A protein surface that mixes aromatic rings with glycine-rich loops poses an awkward chemical problem. Greasy side chains lie beside polar backbone, and a partner that pushes water away from both must make up for the hydrogen bonds it breaks. That was the task facing a 70-residue minibinder on a bacterial peptidyl-prolyl cis-trans isomerase.

The target sequence was: MKKIFFCLTLTLATLLTGCGGGSNNTPSGPTLLQTTDTLVGTGASAVAGNTLTVNYTGWLYDATAAQNHGKQFDSSVGRAPFSFKLGAGQVIAGWDQGMVGMKVGGKRTLIIPSALGYGSSGAGGGLIPPNAALVFDVELIAIQ

The binder started as: EDYEIFLVLEEDGLRLEFIEENGYFTIDARYEDEDGIIMEWFIIPFKKNSEETIEIIEEYFEEQKEYLKQ

Predicted structure:
Amino acid sequence: MKKIFFCLTLTLATLLTGCGGGSNNTPSGPTLLQTTDTLVGTGASAVAGNTLTVNYTGWLYDATAAQNHGKQFDSSVGRAPFSFKLGAGQVIAGWDQGMVGMKVGGKRTLIIPSALGYGSSGAGGGLIPPNAALVFDVELIAIQ
Amino acid sequence: EDYEIFLVLEEDGLRLEFIEENGYFTIDARYEDEDGIIMEWFIIPFKKNSEETIEIIEEYFEEQKEYLKQ
């Protein structure tokens, strides 16, 4: 009756592994903006102050999903393209920072940390949860 | 908690609401076609409510009306 399996209280360490799901308090997504041109356009290059017209699709970031595409929350596909003034703070900071230098006709993937997205507030009535990183595929249609 | 509606545009079966909730801004969109089929979506990239933002939303409304006629 040596309580040597008293060391099975180290099984608490295994339970702590399960409690590692408390990573809800720890960012699980990217901490820096990442951009990847999936198609380099041939037209004019976007700079701050331009009005951009874009098509886009947005997903929640999911580290385990292909292309990090979690749940889709928004898309302009099947609707009119969206226009905004670049660098003016009209859109989330990840867009203002991530689209500089895009050329008309180009396509770019933006992986946006939550600090450059909607932060701890989230958005869309909870569709974008607090502290969510985002993935956008963007096509630059026009610059004005 | 409450949300605020800053702008409502409605014409030809298309309705847009620009709303603020908990420090974020969205467009809630709804379209009902002539057969009574309803489409709903929203636009999330907005961070600010400004006069310039309102102009963008108004321009989008006109463009979306034209798009839906196709």

All structures and binding effects described here came from a predictive model, with nothing measured at the bench. Each design was made from, and compared with, the parent sequence, meaning the best one so far.

The first design combined p.Ile44Val and p.Tyr67Asp, which, per the model, probably impaired recognition of the target. One edit shortened a hydrophobic side chain in a binder loop, and the other replaced a ring on the binder's helix with a carboxylate. Neither this design nor the starting sequence could be placed reliably on the target, so contacts offered no explanation.

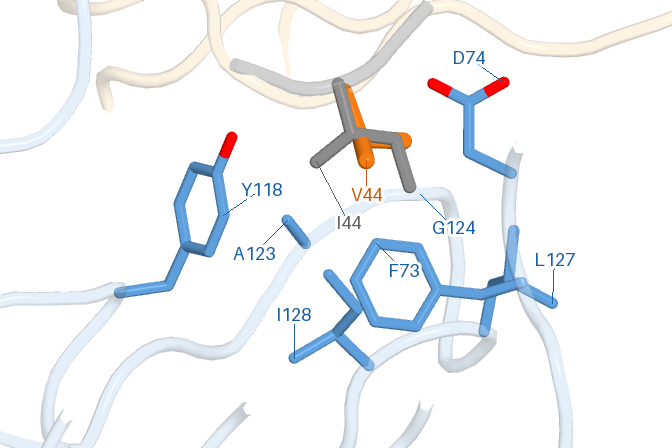
The p.Ile44Val edit, with the old side chain in gray, the new one in orange, and target residues including Phe73, Tyr118 and Leu127 in blue. Here and below, any dashes link polar atoms that lie close in one sampled model; a bond that most other predictions lack is treated as absent in the text.

Applied to the starting binder, p.Trp41Leu and p.Ile44Leu yielded a tighter predicted binder, which became the parent sequence. A defined pose emerged, with the binder's Leu44 resting against target Phe82 and hydrogen bonding through its backbone to target Tyr118. Leu41, on the binder's fourth strand, made no lasting contact. Leucine's different branching may have suited the loop, but losing the bulky tryptophan could also have mattered.

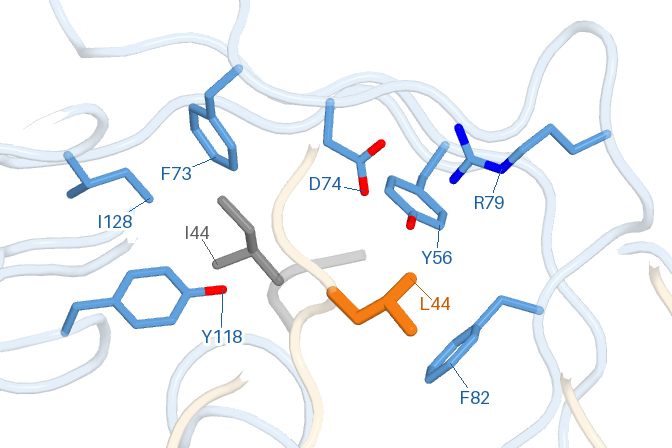
The p.Ile44Leu edit near target Tyr56, Phe82 and Tyr118.

Per the model, p.Thr26Asn with p.Ile43Arg probably lowered affinity sharply. Thr26, on the binder's third strand, had lain against target Gly124 and hydrogen bonded to its backbone. The binder's loop residue Ile43 had nestled among target Tyr118, Ala123, Gly124, Leu127 and Ile128. No dependable pose remained. A charge in that largely nonpolar patch was a plausible cause, though the edits were not separated here.

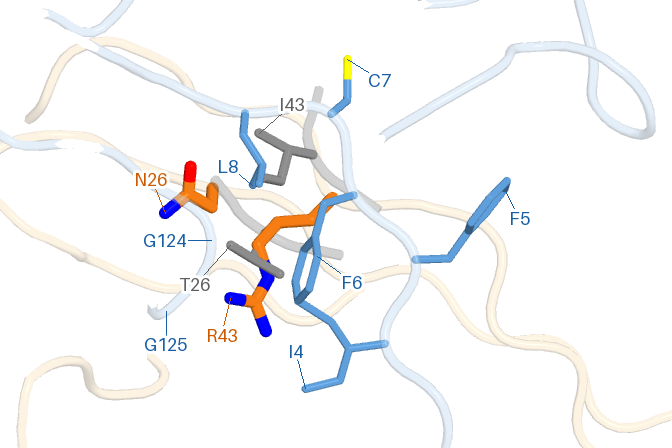
The p.Ile43Arg and p.Thr26Asn edits, with target residues including Gly124 and Gly125.

The edit p.Ile56Thr was predicted to impair recognition severely. On the binder's helix, Ile56 had leaned against target Gln90, and with threonine the model could no longer position the binder. The smaller, more polar side chain may have weakened that contact or the helix's packing within the binder.

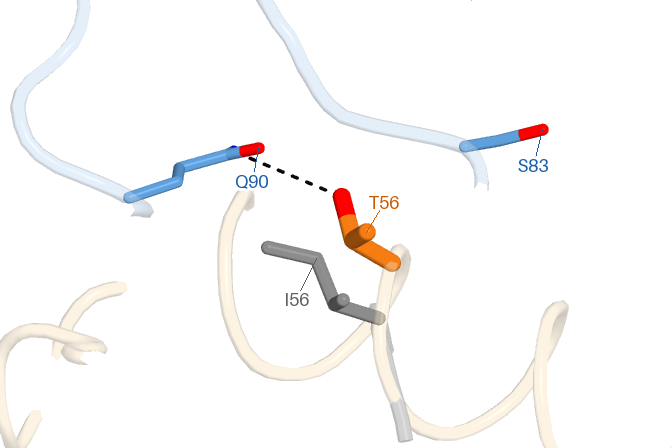
The p.Ile56Thr edit beside target Ser83 and Gln90.

On its own, p.Ile43Lys yielded a far looser binder in the prediction. The arrangement that had tucked binder Ile43 against target Tyr118, Leu127 and Ile128 gave way to an uncertain one. A positive side chain here was thus enough to do the damage, probably because burying it among hydrophobic groups cost too much.

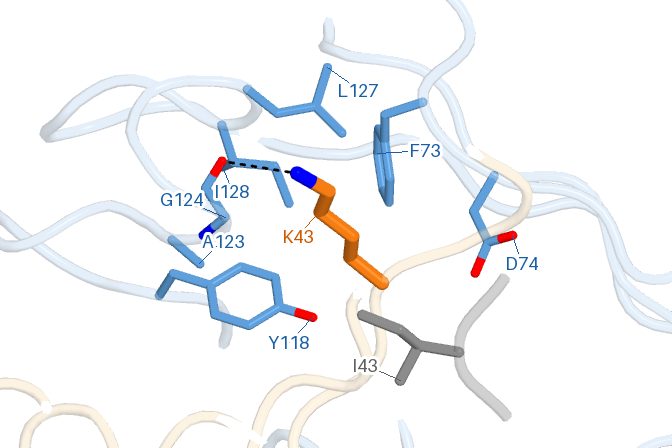
The p.Ile43Lys edit among target Phe73, Tyr118, Leu127 and Ile128.

According to the model, p.Phe46Tyr probably lowered affinity by a wide margin. Phe46, in the binder's loop, had sat against target Phe82, whereas the tyrosine version found no settled pose. The only addition was a hydroxyl, suggesting little tolerance for extra length or polarity.

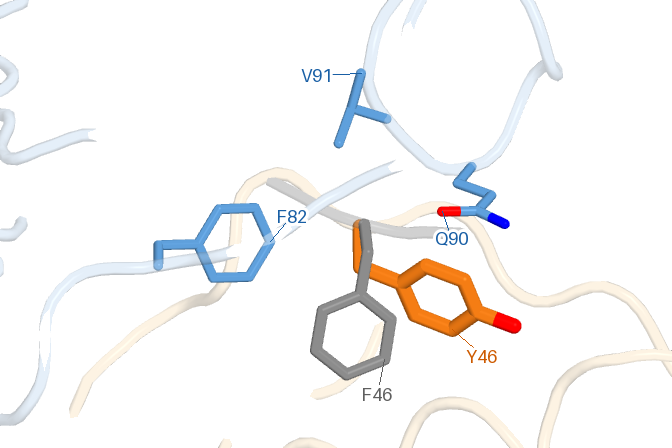
The p.Phe46Tyr edit near target Phe82, Gln90 and Val91.

At the same position, p.Phe46Met probably enhanced recognition, per the model, and it was carried forward. Methionine only grazed target Phe82, Gln90 and Val91, while the binder's neighboring Pro45 traded its contact with target Phe82 for one with Ile92. A flexible, nonpolar chain may have let the loop seat itself better, even with lighter contact of its own.

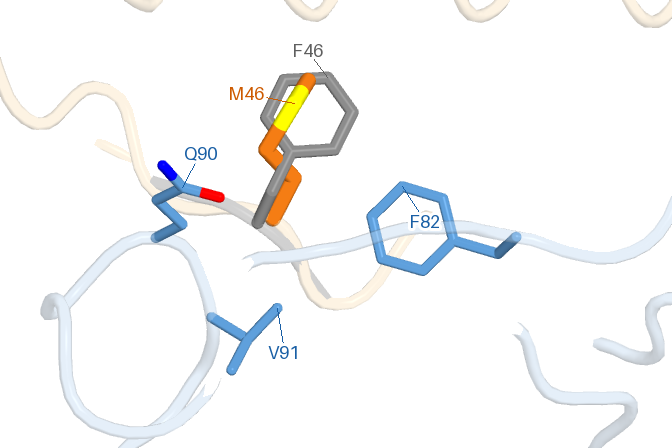
The p.Phe46Met edit near target Phe82, Gln90 and Val91.

Together, p.Glu21His and p.Asn49Gly yielded a looser predicted binder. Glu21, on the binder's second strand, had hydrogen bonded to the backbone of target Gly125, and the binder's loop residue Asn49 had brushed target Ala88, Gly89 and Gln90. Neither replacement held a contact, and binder Pro45 slipped back from target Ile92 to Phe82. Either the lost bond or glycine's added flexibility could have been responsible.

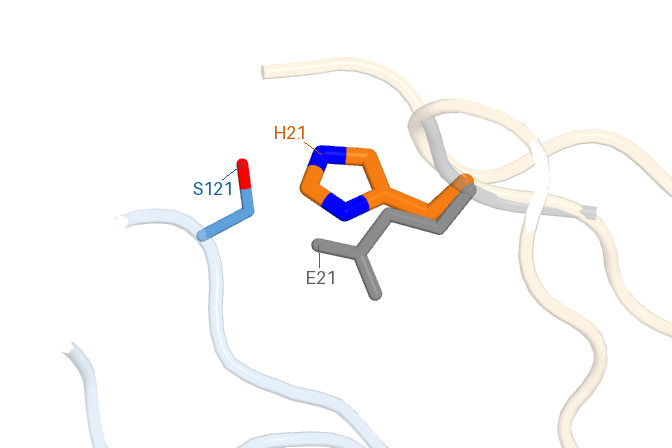
The p.Glu21His edit near target Ser121, with the old binder laid onto the new pose.

Per the model, p.Ile56Leu with p.Glu59Lys probably boosted affinity, and both helix edits entered the parent sequence. Binder Leu56 preserved the contact with target Gln90. Binder Lys59 just reached target Thr51, Ser83 and Gln144, where glutamate had made no consistent contact. The benefit might have come from leucine's shape, lysine's reach and charge, or both.

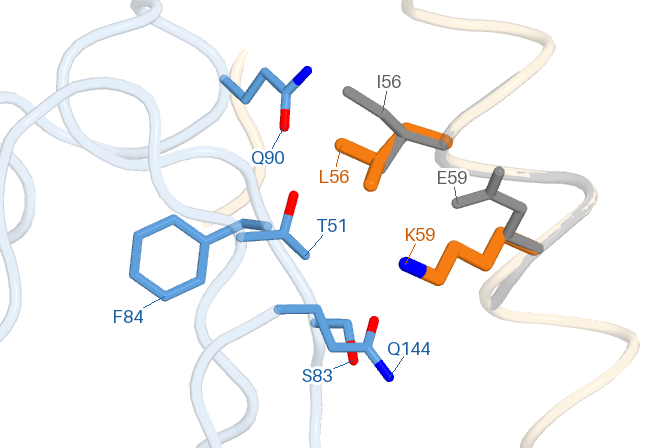
The p.Ile56Leu and p.Glu59Lys edits near target Thr51, Ser83, Gln90 and Gln144, with the old binder laid onto the new pose.

Farther along the helix, p.Glu63Trp was expected to impair recognition. Binder Glu63 had formed a hydrogen bond with target Ser83, while tryptophan merely skimmed target Ala80 and Pro81. A large ring with little to lie against was apparently a poor exchange for a well-placed acceptor.

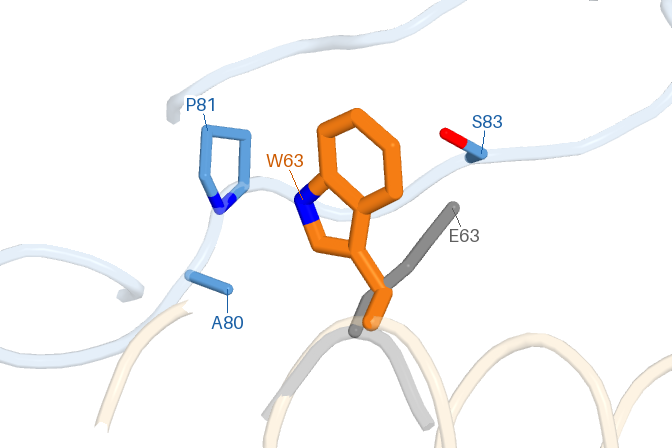
The p.Glu63Trp edit beside target Ala80, Pro81 and Ser83.

The pair p.Lys59Glu and p.Tyr67Ala yielded a looser binder in the model. The light contacts of binder Lys59 disappeared. Binder Tyr67 had stretched across target Gly78, Arg79 and Ala80, but alanine reached only Ala80. Reduced coverage of that loop was a likely contributor, although the charge reversal could have shared the blame.

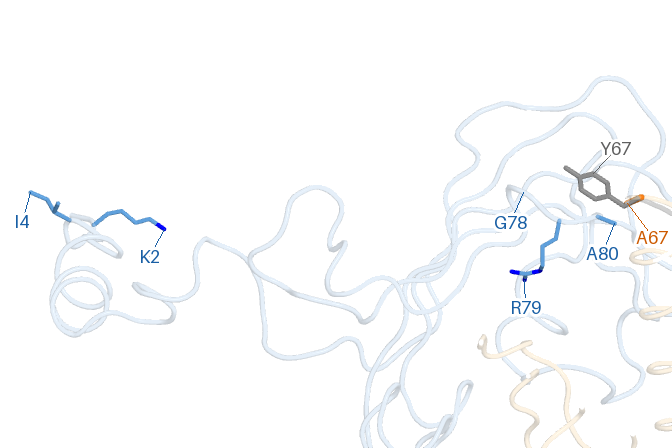
The p.Tyr67Ala edit, with target residues including Gly78, Arg79 and Ala80.

Per the model, p.Gln64Asn probably lowered affinity greatly. Like the glutamine on the binder's helix, asparagine lay against target Ala80 and hydrogen bonded to its backbone, but the overall pose moved. Binder Leu44 lost target Phe82, binder Pro45 lost target Ile92, and binder Asn49 lost a bond to the backbone of target Ala88, although other contacts formed. Holding the same bond with a shorter side chain may have pulled the binder out of register.

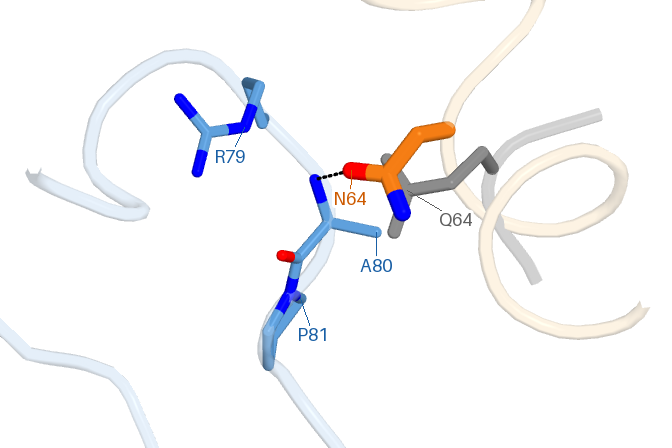
The p.Gln64Asn edit beside target Arg79, Ala80 and Pro81.

Back in the loop, p.Pro45Ile probably impaired recognition severely, by the model's account. Binder Pro45 had fitted against target Tyr56, Ile92 and Trp95, with a backbone-to-backbone hydrogen bond to Ile92. Isoleucine left the pose unresolved. Hydrophobicity alone seemed insufficient, and proline's compact ring and restricted backbone probably both mattered in this aromatic pocket.

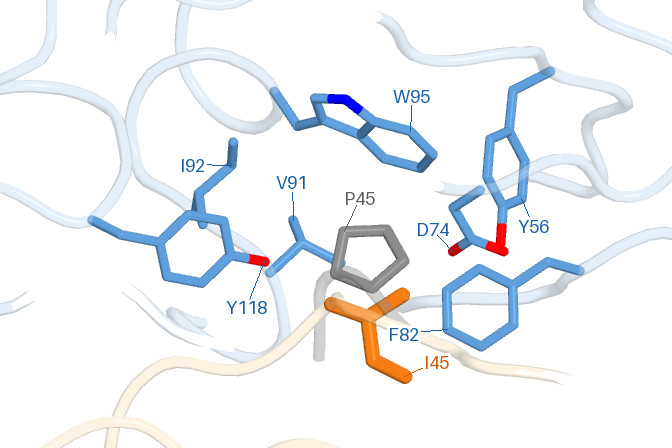
The p.Pro45Ile edit among target Tyr56, Ile92 and Trp95.

Applied alone, p.Tyr67Gln yielded a looser predicted binder. Glutamine retained contact with target Arg79 and Ala80 but gave up Gly78. As with alanine, the result suggested that a broad, flat ring covered this target loop better.

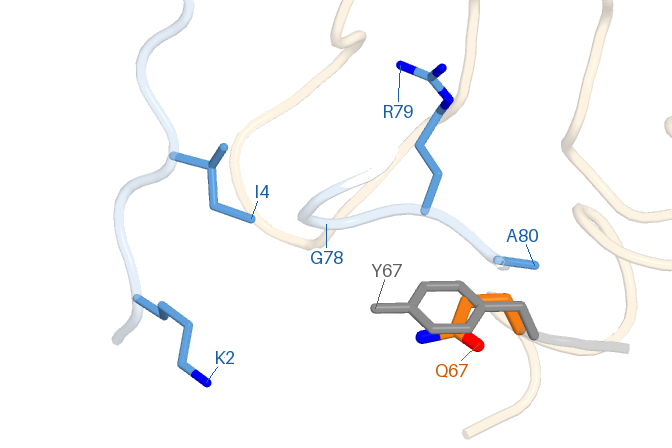
The p.Tyr67Gln edit, with target residues including Gly78, Arg79 and Ala80.

Per the model, p.Met39Glu probably boosted affinity greatly, and it joined the parent sequence. Neither residue at this position on the binder's fourth strand made a stable target contact, so direct contacts did not explain the gain. Elsewhere, binder Thr26 settled against target Gly124, binder Leu44 met target Tyr56, and the backbone of binder Ile43 bonded to target Asp74. Meanwhile Ile43 left target Ala123 and Ile128, and binder Phe42 left Asp74. The effect may have been indirect, through the binder's fold or surface charge.

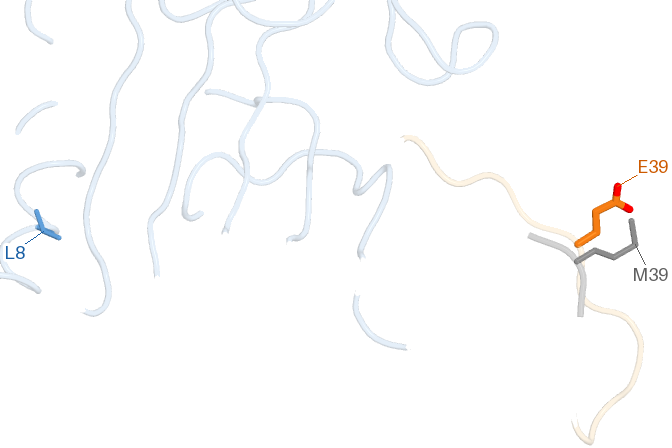
The p.Met39Glu edit, shown with target Leu8.

The combination of p.Phe42Tyr and p.Ile54Asp probably left recognition about the same in the model, so the parent sequence stayed. Either ring at binder strand position 42 lay against target Arg79, and binder helix position 54 had no steady partner before or after. Contacts elsewhere were exchanged, perhaps evenly: for example, binder Tyr60 gained a hydrogen bond to target Arg79 while binder Tyr24 lost one to target Gly117.

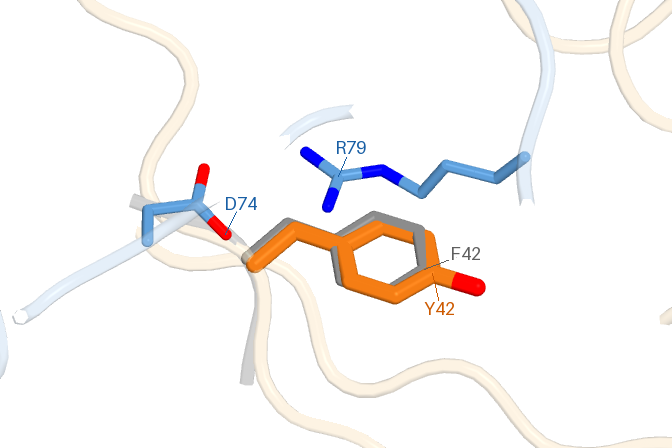
The p.Phe42Tyr edit beside target Asp74 and Arg79.

Introducing p.Glu1Tyr and p.Leu44Tyr yielded a looser predicted binder. The binder's first residue lost a glancing contact with target Gly125. Binder Leu44 had pressed against target Tyr56 and Phe82, whereas tyrosine only brushed Phe82, and the flanking backbone bonds to target Asp74 and Ile92 disappeared. The larger ring may have unseated the loop, though its effect was not isolated.

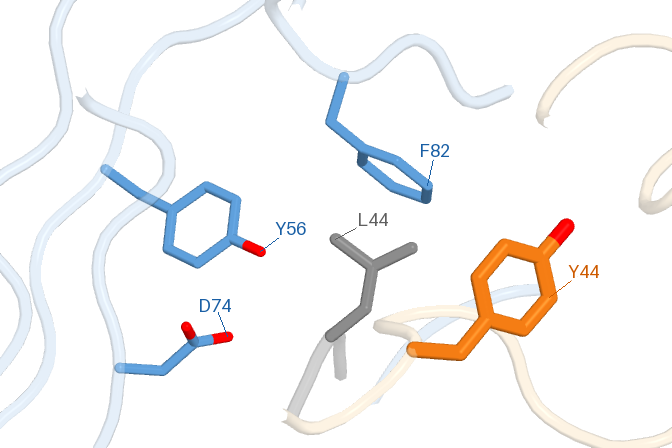
The p.Leu44Tyr edit near target Tyr56, Asp74 and Phe82.

The best design overall carried p.Met39Glu, p.Trp41Leu, p.Ile44Leu, p.Phe46Met, p.Ile56Leu and p.Glu59Lys. It ranked far above the start, with a confidently predicted interface.

Its sequence was: EDYEIFLVLEEDGLRLEFIEENGYFTIDARYEDEDGIIEELFILPMKKNSEETIELIEKYFEEQKEYLKQ

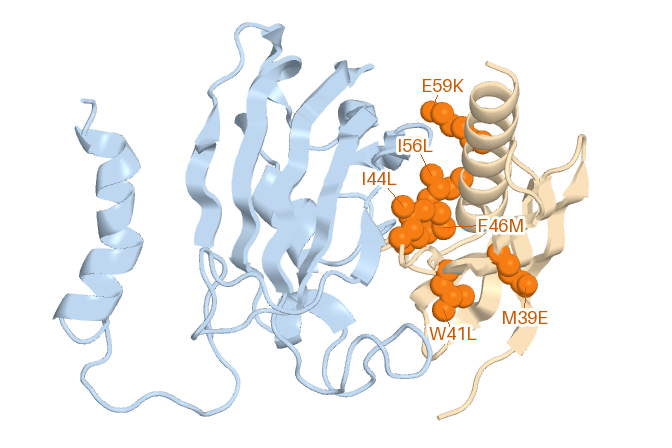
The whole final complex, with the target in pale blue, the binder in pale orange, and side chains that differ from the start as orange spheres.

The predictions favored a binder built around a closely fitted hydrophobic loop: Ile43 against target Phe73 and Leu127, Leu44 against target Tyr56 and Phe82, Pro45 among target Ile92, Trp95 and Phe136, and a flexible Met46 on target Phe82. Backbone hydrogen bonds from binder positions 43, 45 and 47 fastened that loop to target Asp74, Ile92 and Gln90. Around it, binder Tyr24, Thr26 and Asn49 bonded to target backbone, and binder Glu40 formed a salt bridge with target Arg79.

On the binder's helix, the model preferred an aliphatic residue at 56, with leucine there accompanied by Lys59, plus a hydrogen-bonding glutamate at 63, glutamine's full reach at 64 and tyrosine's ring at 67. Away from the contacts, it strongly favored glutamate over methionine at 39. The changes it argued against most clearly were positive charge at 43, replacing the proline at 45, tyrosine at 46, threonine at 56 and a shortened side chain at 64.